User: Which surface does this nanobody cover on its target, Protein RADIALIS-like 4 from flowering plants?

Target: MASSSMSTSSWTAREDKQFEMALAKFDKDTPDRWQKIARAVGGKSTEEVKRHYELLLRDVNDIESGRYPQPRYRNTN

Starting binder: QVQLVESGGGLVQVGGSLRLSCVVSGSAFSLNFVGWYRQAPGKRREMVADITLRGYTNYAGSVKGRFTISRDNAKKTSYLQMNNVKPEDTGVYYCRLTLLGDYWGQGTQVTVSS

Backbone model:
Amino acid sequence: MASSSMSTSSWTAREDKQFEMALAKFDKDTPDRWQKIARAVGGKSTEEVKRHYELLLRDVNDIESGRYPQPRYRNTN
Amino acid sequence: QVQLVESGGGLVQVGGSLRLSCVVSGSAFSLNFVGWYRQAPGKRREMVADITLRGYTNYAGSVKGRFTISRDNAKKTSYLQMNNVKPEDTGVYYCRLTLLGDYWGQGTQVTVSS
């Protein structure tokens, strides 16, 4: 019987909107930054929010360096 | 190297309107969030508005309904439209890029007179 693995990225357009707004609003690297962002998104843990942020930065860095001409960050609704 | 240049500041009468611009050199603009901040004499610098990569916005309560932030990625420019200005809107206005880096402009003075 195959076991379930971790979700790779299951973010709705609403969650991505809330994530971007919260990420911009809570821009200081305080101990509670990620908790505040997760609370604003709803339905995501601090770890899931941190991972989403890391994926965003990777996509943005790849675009800046020319490795990926189109962003891989999910932006569909 | 990233440079942010604010413009459009000046003297404006109470109840009037003014539009600030922030032009960004280099490729960093479309990869970052844009924020507008202000600092009045004797006060701390405070957030006024910000706009994300996809154009979602946040506003300080004191400006909500009066100010509108926007961005034009093709022109690498952010605008802050200031309507129905009040004396408490007087200060130096700064644009800021965040997310990939953290960059500030030099500021533009806005003075609201009666």

Expert: It covers two helical stretches. Its CDR2 loop lies over the target's Lys17, Glu20, Met21 and Ala24, while CDR1 and CDR3 reach a hydrophobic patch formed by the target's Leu56, Leu57, Val60 and Ile63, bordered by Glu64. The structures are models, so every binding effect drawn from them is a prediction. Numbering is sequential along each chain, without an antibody scheme.

User: The binder's Asn58 hydrogen-bonds to the backbone of target Met21. What does N58T do?

Expert: Predicted affinity is far lower. Threonine only grazes Met21, and binder Asp50 stops resting against target Ala24. The shorter, branched side chain probably cannot reach the backbone and offers little in exchange. The starting design remains the incumbent, the best so far.

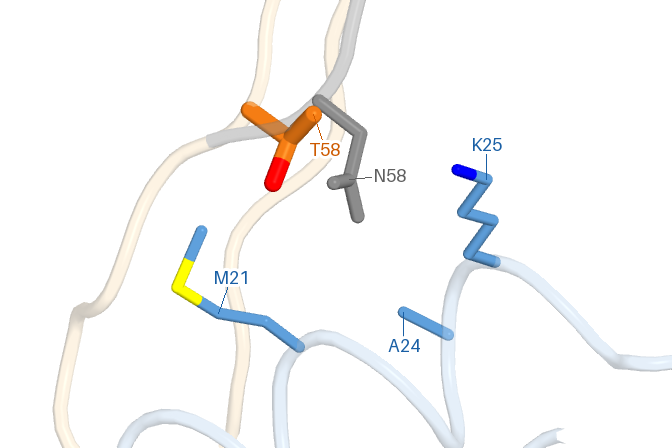
N58T beside target Met21, Ala24 and Lys25, with the old side chain gray, the new one orange and target residues blue. Dashes in these pictures mark polar contacts in a single prediction; the discussion ignores those that don't recur across predictions.

User: What about D50I, Y56S, R96N and L100A? On the target, the old residues respectively meet Ala24; Lys17, Glu20 and Met21; Asp27, through a salt bridge; and Val60, Asn61 and Glu64.

Expert: This candidate ranks far lower and has no reliable modelled placement. Removing a salt bridge while shrinking two packing side chains may strip away too much, but the effects cannot be separated.

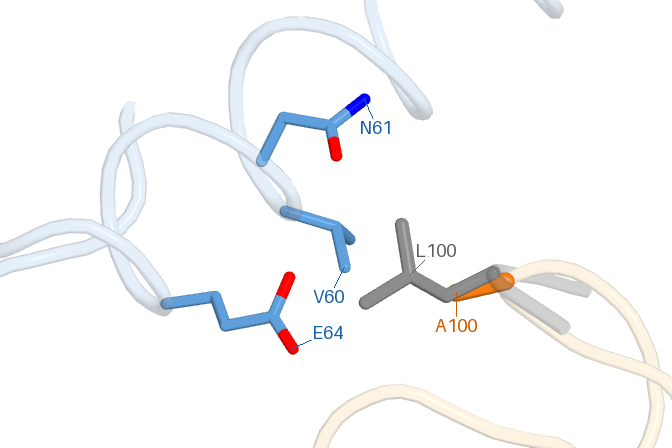
L100A laid onto the incumbent's pose, near target Val60, Asn61 and Glu64.

User: And L31V, D50K, T57I and L99Y? In that order, the original residues touch the target at Val60, Ile63 and Glu64; at Ala24; faintly at Met21; and at Leu56 and Leu57.

Expert: The combination is expected to hurt greatly. Its binding geometry is too uncertain to assign contacts, so crowding of the hydrophobic patch by tyrosine is only a guess.

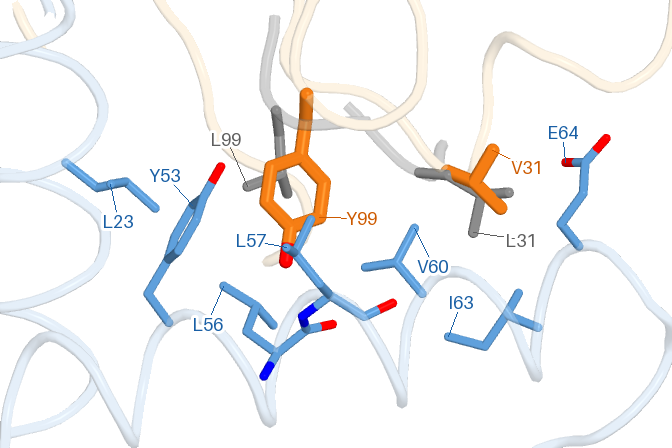
L99Y and L31V with target residues including Leu56, Leu57, Val60 and Ile63.

User: Consider A28S, L31A, Y56F and L100W. Binder Ala28 has no stable partner, Tyr56 covers target Lys17, Glu20 and Met21, and both leucines meet target Val60 and Glu64.

Expert: This candidate is predicted to bind more tightly, and all four replacements carry forward. Phenylalanine keeps the tyrosine's partners, suggesting that the hydroxyl is dispensable. The new serine brushes target Glu64, alanine rests against it, and tryptophan covers target Val60 and Asn61. Some packing disappears, including binder Leu99 against target Leu57, so the contacts do not readily explain the gain.

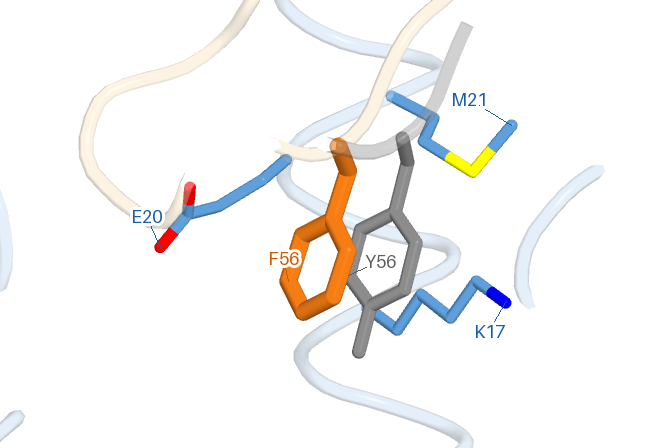
Y56F beside target Lys17, Glu20 and Met21.

User: How do D50S, R54Y, T57L and W100K fare? Binder Arg54 forms a salt bridge with target Glu20, Trp100 meets target Val60 and Asn61, and the other two make only glancing contact.

Expert: Predicted affinity is much lower. Tyrosine preserves the backbone hydrogen bond and packing at Glu20 but cannot pair with its charge. Lysine gains a salt bridge to target Glu64 and a hydrogen bond to Asn61. Those additions may not repay the lost charge pair, though any of the replacements could contribute.

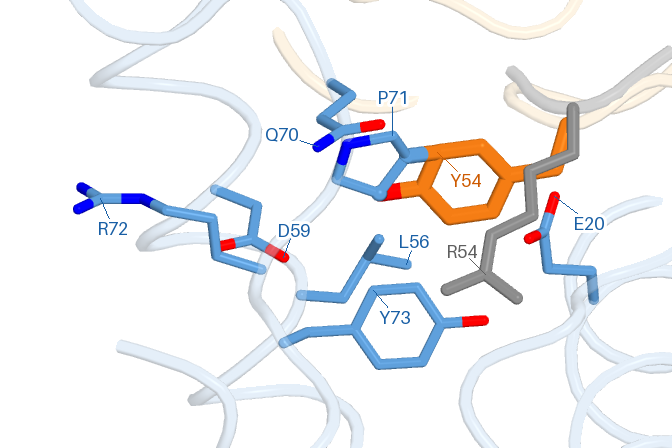
R54Y with target residues including Glu20, Pro71 and Tyr73.

User: Take F56Y, N58D, T98S and W100L. Two restore starting residues at the sites just described, while binder Asn58 bonds to target Met21 and Thr98 skims target Asp27.

Expert: The candidate ranks lower. Aspartate lies against Met21 without the hydrogen bond, serine has no consistent contact, and leucine holds only target Val60. Trading an amide that can donate hydrogen bonds for a negative charge is one plausible cost.

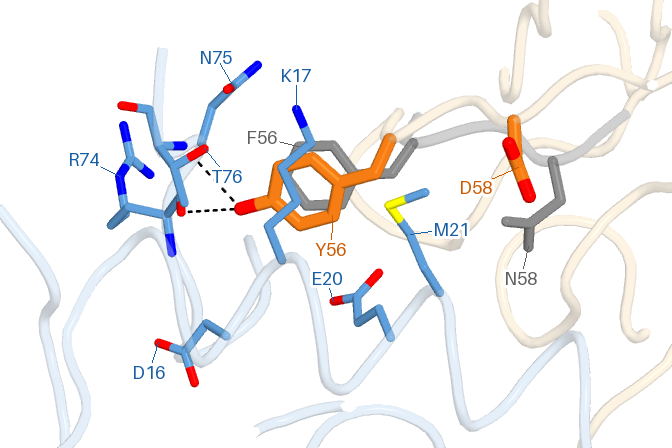
F56Y and N58D near target Lys17, Glu20 and Met21.

User: What happens with S30R, A31T, N58L and W100L? The outgoing residues respectively graze target Ile63, touch Glu64, bond to Met21, and cover Val60 and Asn61.

Expert: Together they are expected to help, and this becomes the incumbent. Binder Thr31 packs against target Val60 and Ile63 and hydrogen-bonds to Glu64, so its methyl and hydroxyl seem suited to the patch's polar edge. Binder Leu58 gives up the hydrogen bond but lies along target Met21 and Lys25. Binder Leu100 reaches target Val60, Asn61 and Glu64, Leu99 regains target Leu57, and the arginine merely brushes Ile63. Broader packing probably contributes, though no single replacement can take the credit.

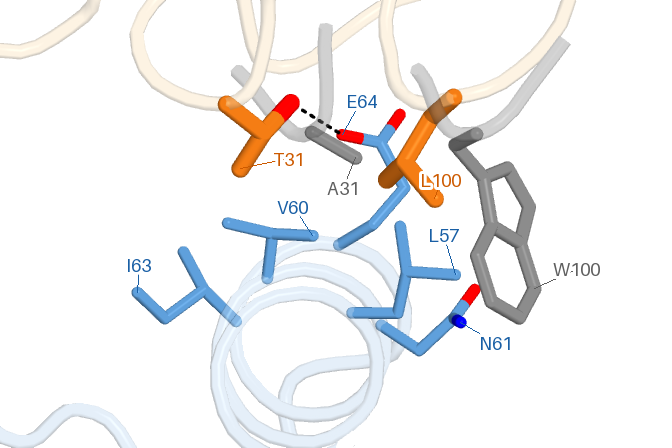
W100L and A31T beside target Leu57, Val60, Asn61, Ile63 and Glu64.

User: How about R30F, D50V, F56Y and L58M? The first two positions hardly reach the target, whereas binder Phe56 and Leu58 share target Met21.

Expert: Binding is predicted to be weaker. Valine settles against target Ala24 and methionine keeps the leucine's partners, but tyrosine loses Met21 and the new phenylalanine finds no lasting contact. Poorer coverage of Met21 may be part of the cost.

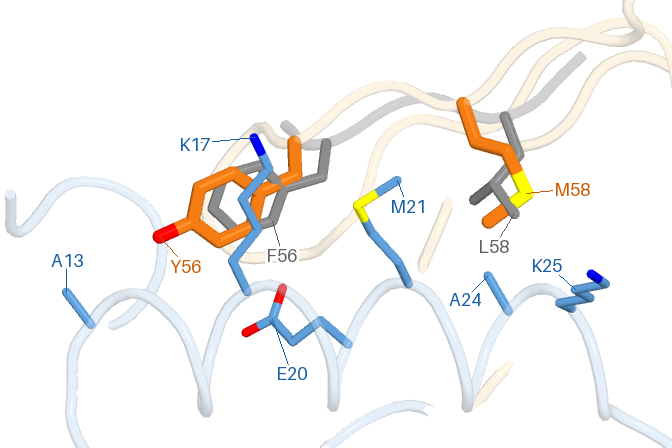
F56Y and L58M near target Lys17, Glu20, Met21 and Lys25.

User: And T31L, N32H, F56Y and L58D? Binder Thr31 bonds to target Glu64, Asn32 has no regular partner, Phe56 covers target Lys17, Glu20 and Met21, and Leu58 spans target Met21 and Lys25.

Expert: This ranks far below the incumbent. Tyrosine keeps the ring's contacts and histidine stays unengaged, but the threonine's hydrogen bond is gone, aspartate misses Lys25, and binder Leu100 leaves target Glu64. The interface probably suffers on both helices.

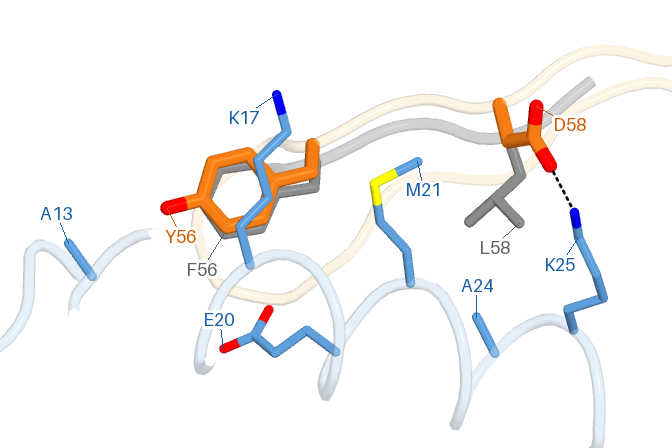
F56Y and L58D with target Lys17, Glu20, Met21 and Lys25.

User: What does L58F do alone, where the leucine lies against target Met21 and Lys25?

Expert: It is predicted to bind much more weakly. Phenylalanine keeps Met21 but loses Lys25, while binder Thr31 adds packing against target Glu64. Hydrophobicity alone seems insufficient here, and a broad, rigid ring may be the wrong shape.

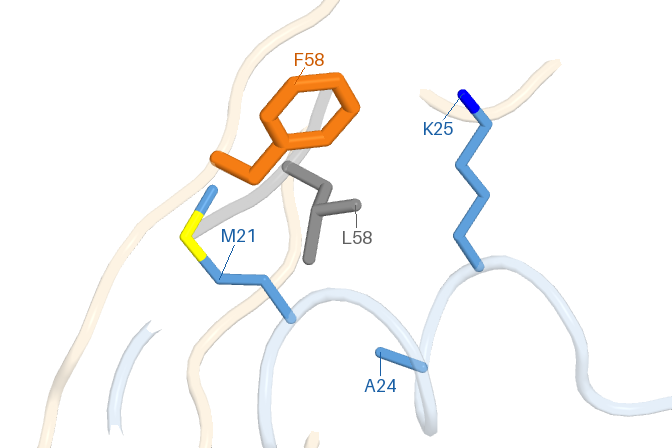
L58F beside target Met21, Ala24 and Lys25.

User: Consider D50V, L53Y, R54Q and L58H. The old residues respectively skim target Ala24, bond through the backbone to Glu20, form salt bridges with Asp16 and Glu20, and cover Met21 and Lys25.

Expert: Predicted affinity is far lower. The new tyrosine spreads across target Leu56, Val60, Ile63, Tyr73 and Arg74, and glutamine hydrogen-bonds to Glu20 and Tyr73. However, the arginine's salt bridges vanish, histidine misses Lys25, binder Phe56 leaves target Met21, and binder Ser28 loses a bond to target Glu64. The added contacts apparently cannot make up for these.

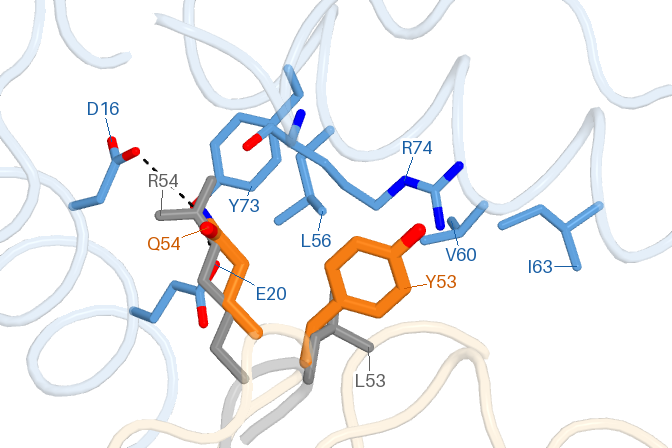
R54Q and L53Y among target Asp16, Glu20, Leu56, Val60 and Tyr73.

User: Binder Thr57 only brushes target Met21. What follows from T57W?

Expert: That replacement is expected to hurt. Tryptophan engages Met21 just as faintly. Binder Asp50 and Leu58 gain packing against target Ala24, while binder Arg54 loses its packing against target Asp16. The bulk may disturb the loop, but the contacts give no clear explanation.

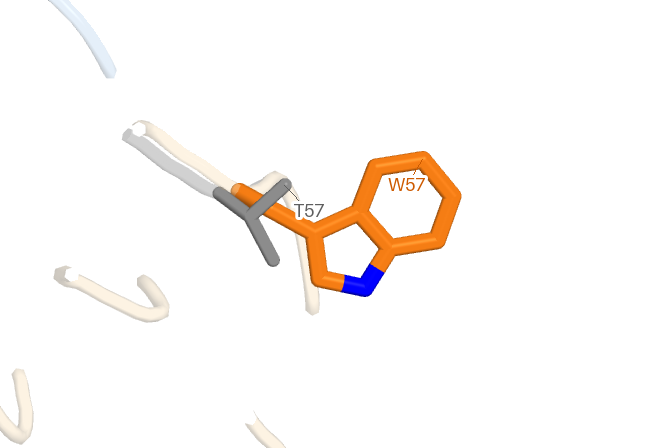
T57W, with no target residue near enough to draw.

User: What about F33T, F56N, L58N and L99Q? Binder Phe33 sits against target Leu23 and Ala24, Phe56 and Leu58 flank target Met21, and Leu99 meets target Leu56, Leu57 and Val60.

Expert: The candidate ranks much lower, and no trustworthy arrangement of the complex emerges. Making all these hydrophobic side chains polar probably removes much of the benefit of burying them.

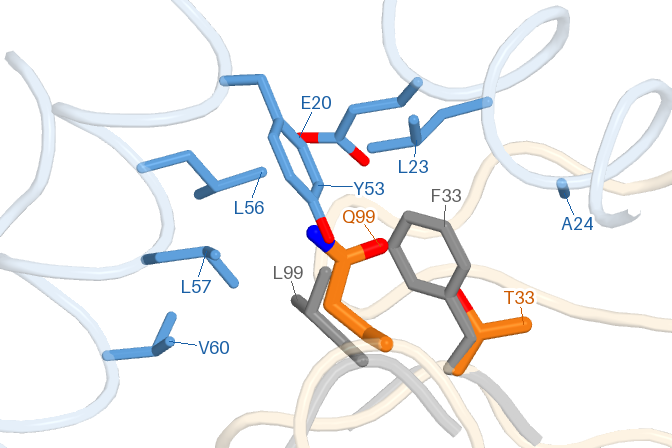
L99Q and F33T overlaid on the incumbent's pose, near target Leu23, Ala24, Leu56, Leu57 and Val60.

User: And R30A, T31L, F56Y and L58N? Binder Arg30 grazes target Ile63, Thr31 bonds to target Glu64, and the other two lie around target Met21.

Expert: This one is predicted to bind more weakly. Asparagine recovers the bond to Met21's backbone, and binder Tyr37 gains one to target Asp27. Alanine makes no lasting contact, and leucine packs at the threonine's site without bonding to Glu64. That loss could matter, but the mixed changes leave the cause unclear.

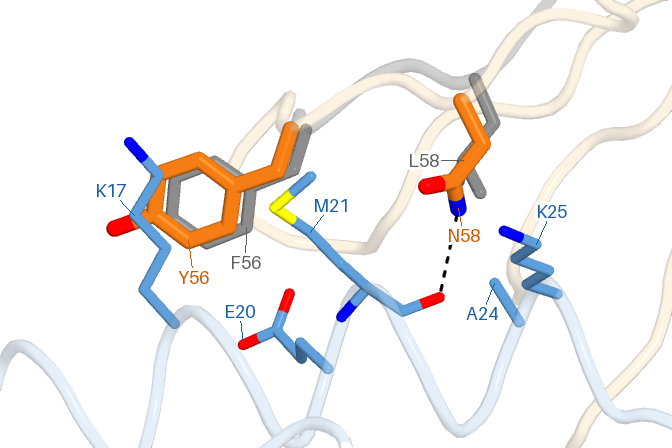
F56Y and L58N beside target Lys17, Glu20, Met21 and Lys25.

User: How do D50R, L53N, R54Y and L99I compare? Binder Asp50 skims target Ala24, Leu53 and Arg54 hold target Glu20, and Leu99 sits on the hydrophobic patch.

Expert: They are expected to hurt substantially. The binder cannot be placed with confidence, so its new contacts are unknown. Removing the positive charge beside target Asp16 and Glu20 is one possible cause.

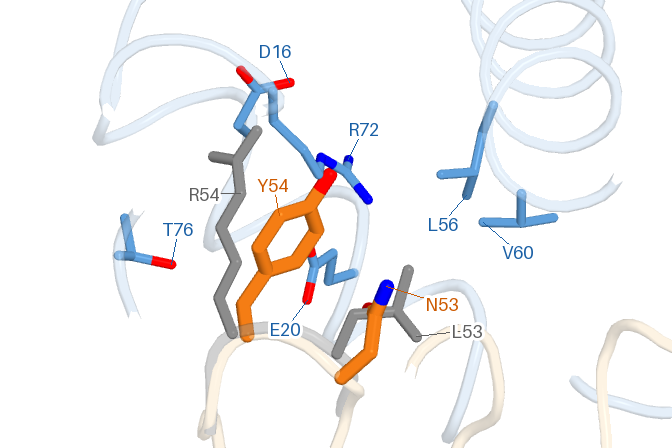
R54Y and L53N superimposed on the incumbent's pose, near target Asp16, Glu20, Leu56 and Val60.

User: What does N32H do by itself, given that binder Asn32 has no steady partner?

Expert: Predicted affinity is higher, and the replacement is kept. Histidine only just reaches target Glu64, and binder Arg54 loses packing against target Asp16 while keeping the salt bridge. These contacts do not explain the gain, which might arise from the shape of CDR1. The same replacement appears earlier in a much lower-ranking candidate, so a group's outcome can hide a useful member.

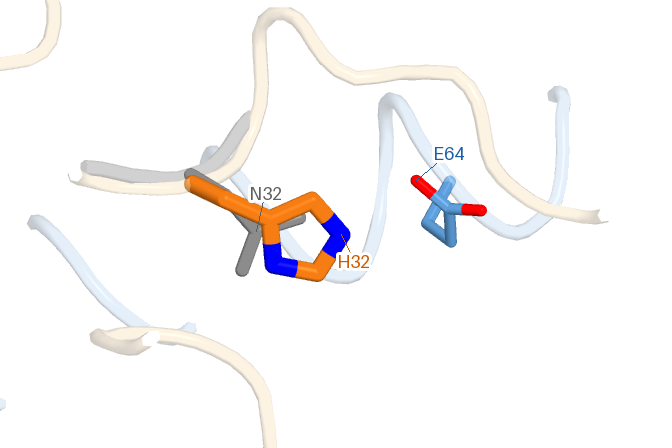
N32H beside target Glu64.

User: Which design is best overall?

Expert: The N32H candidate, which ranks far higher than the start and has a confidently predicted interface. It carries A28S, S30R, L31T, N32H, Y56F and N58L, with position 100 back at leucine.

Final binder: QVQLVESGGGLVQVGGSLRLSCVVSGSSFRTHFVGWYRQAPGKRREMVADITLRGFTLYAGSVKGRFTISRDNAKKTSYLQMNNVKPEDTGVYYCRLTLLGDYWGQGTQVTVSS

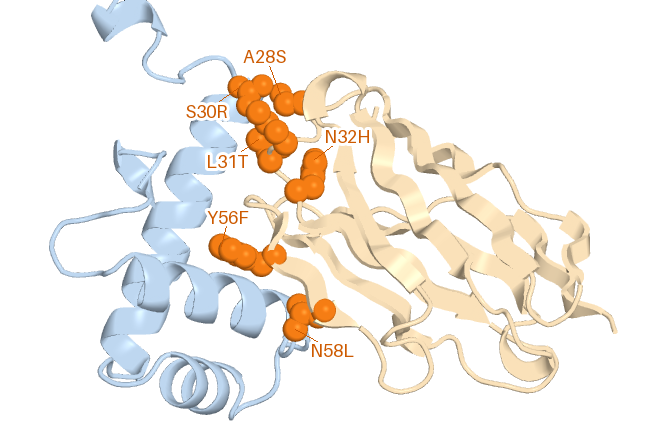
The whole final complex, with the target pale blue, the binder pale orange and side chains that differ from the start as orange spheres.

User: What does this target want from a binder?

Expert: The predictions favor hydrophobic coverage of both helices, with polar partners for the surrounding acids. Binder Phe33 covers target Leu23 and Ala24, Phe56 and Leu58 share target Met21, and Leu99 and Leu100 cover target Leu56, Leu57 and Val60. Binder Arg54 pairs with target Asp16 and Glu20, and Arg96 with target Asp27. Small hydroxyl-bearing residues supply hydrogen bonds: Thr52 to target Glu20, and Ser28 and Thr31 to target Glu64.

Single replacements give the firmest guidance for the binder: prefer histidine to asparagine at 32, and avoid threonine or phenylalanine at 58 and tryptophan at 57. Every candidate replacing binder Asp50, Arg54 or Leu99, or restoring tyrosine at 56, ranks lower, though always alongside other replacements. More tentatively, then, the predictions favor keeping those residues, keeping the packing positions nonpolar, and preserving the arginine salt bridges even when a trade offers new contacts.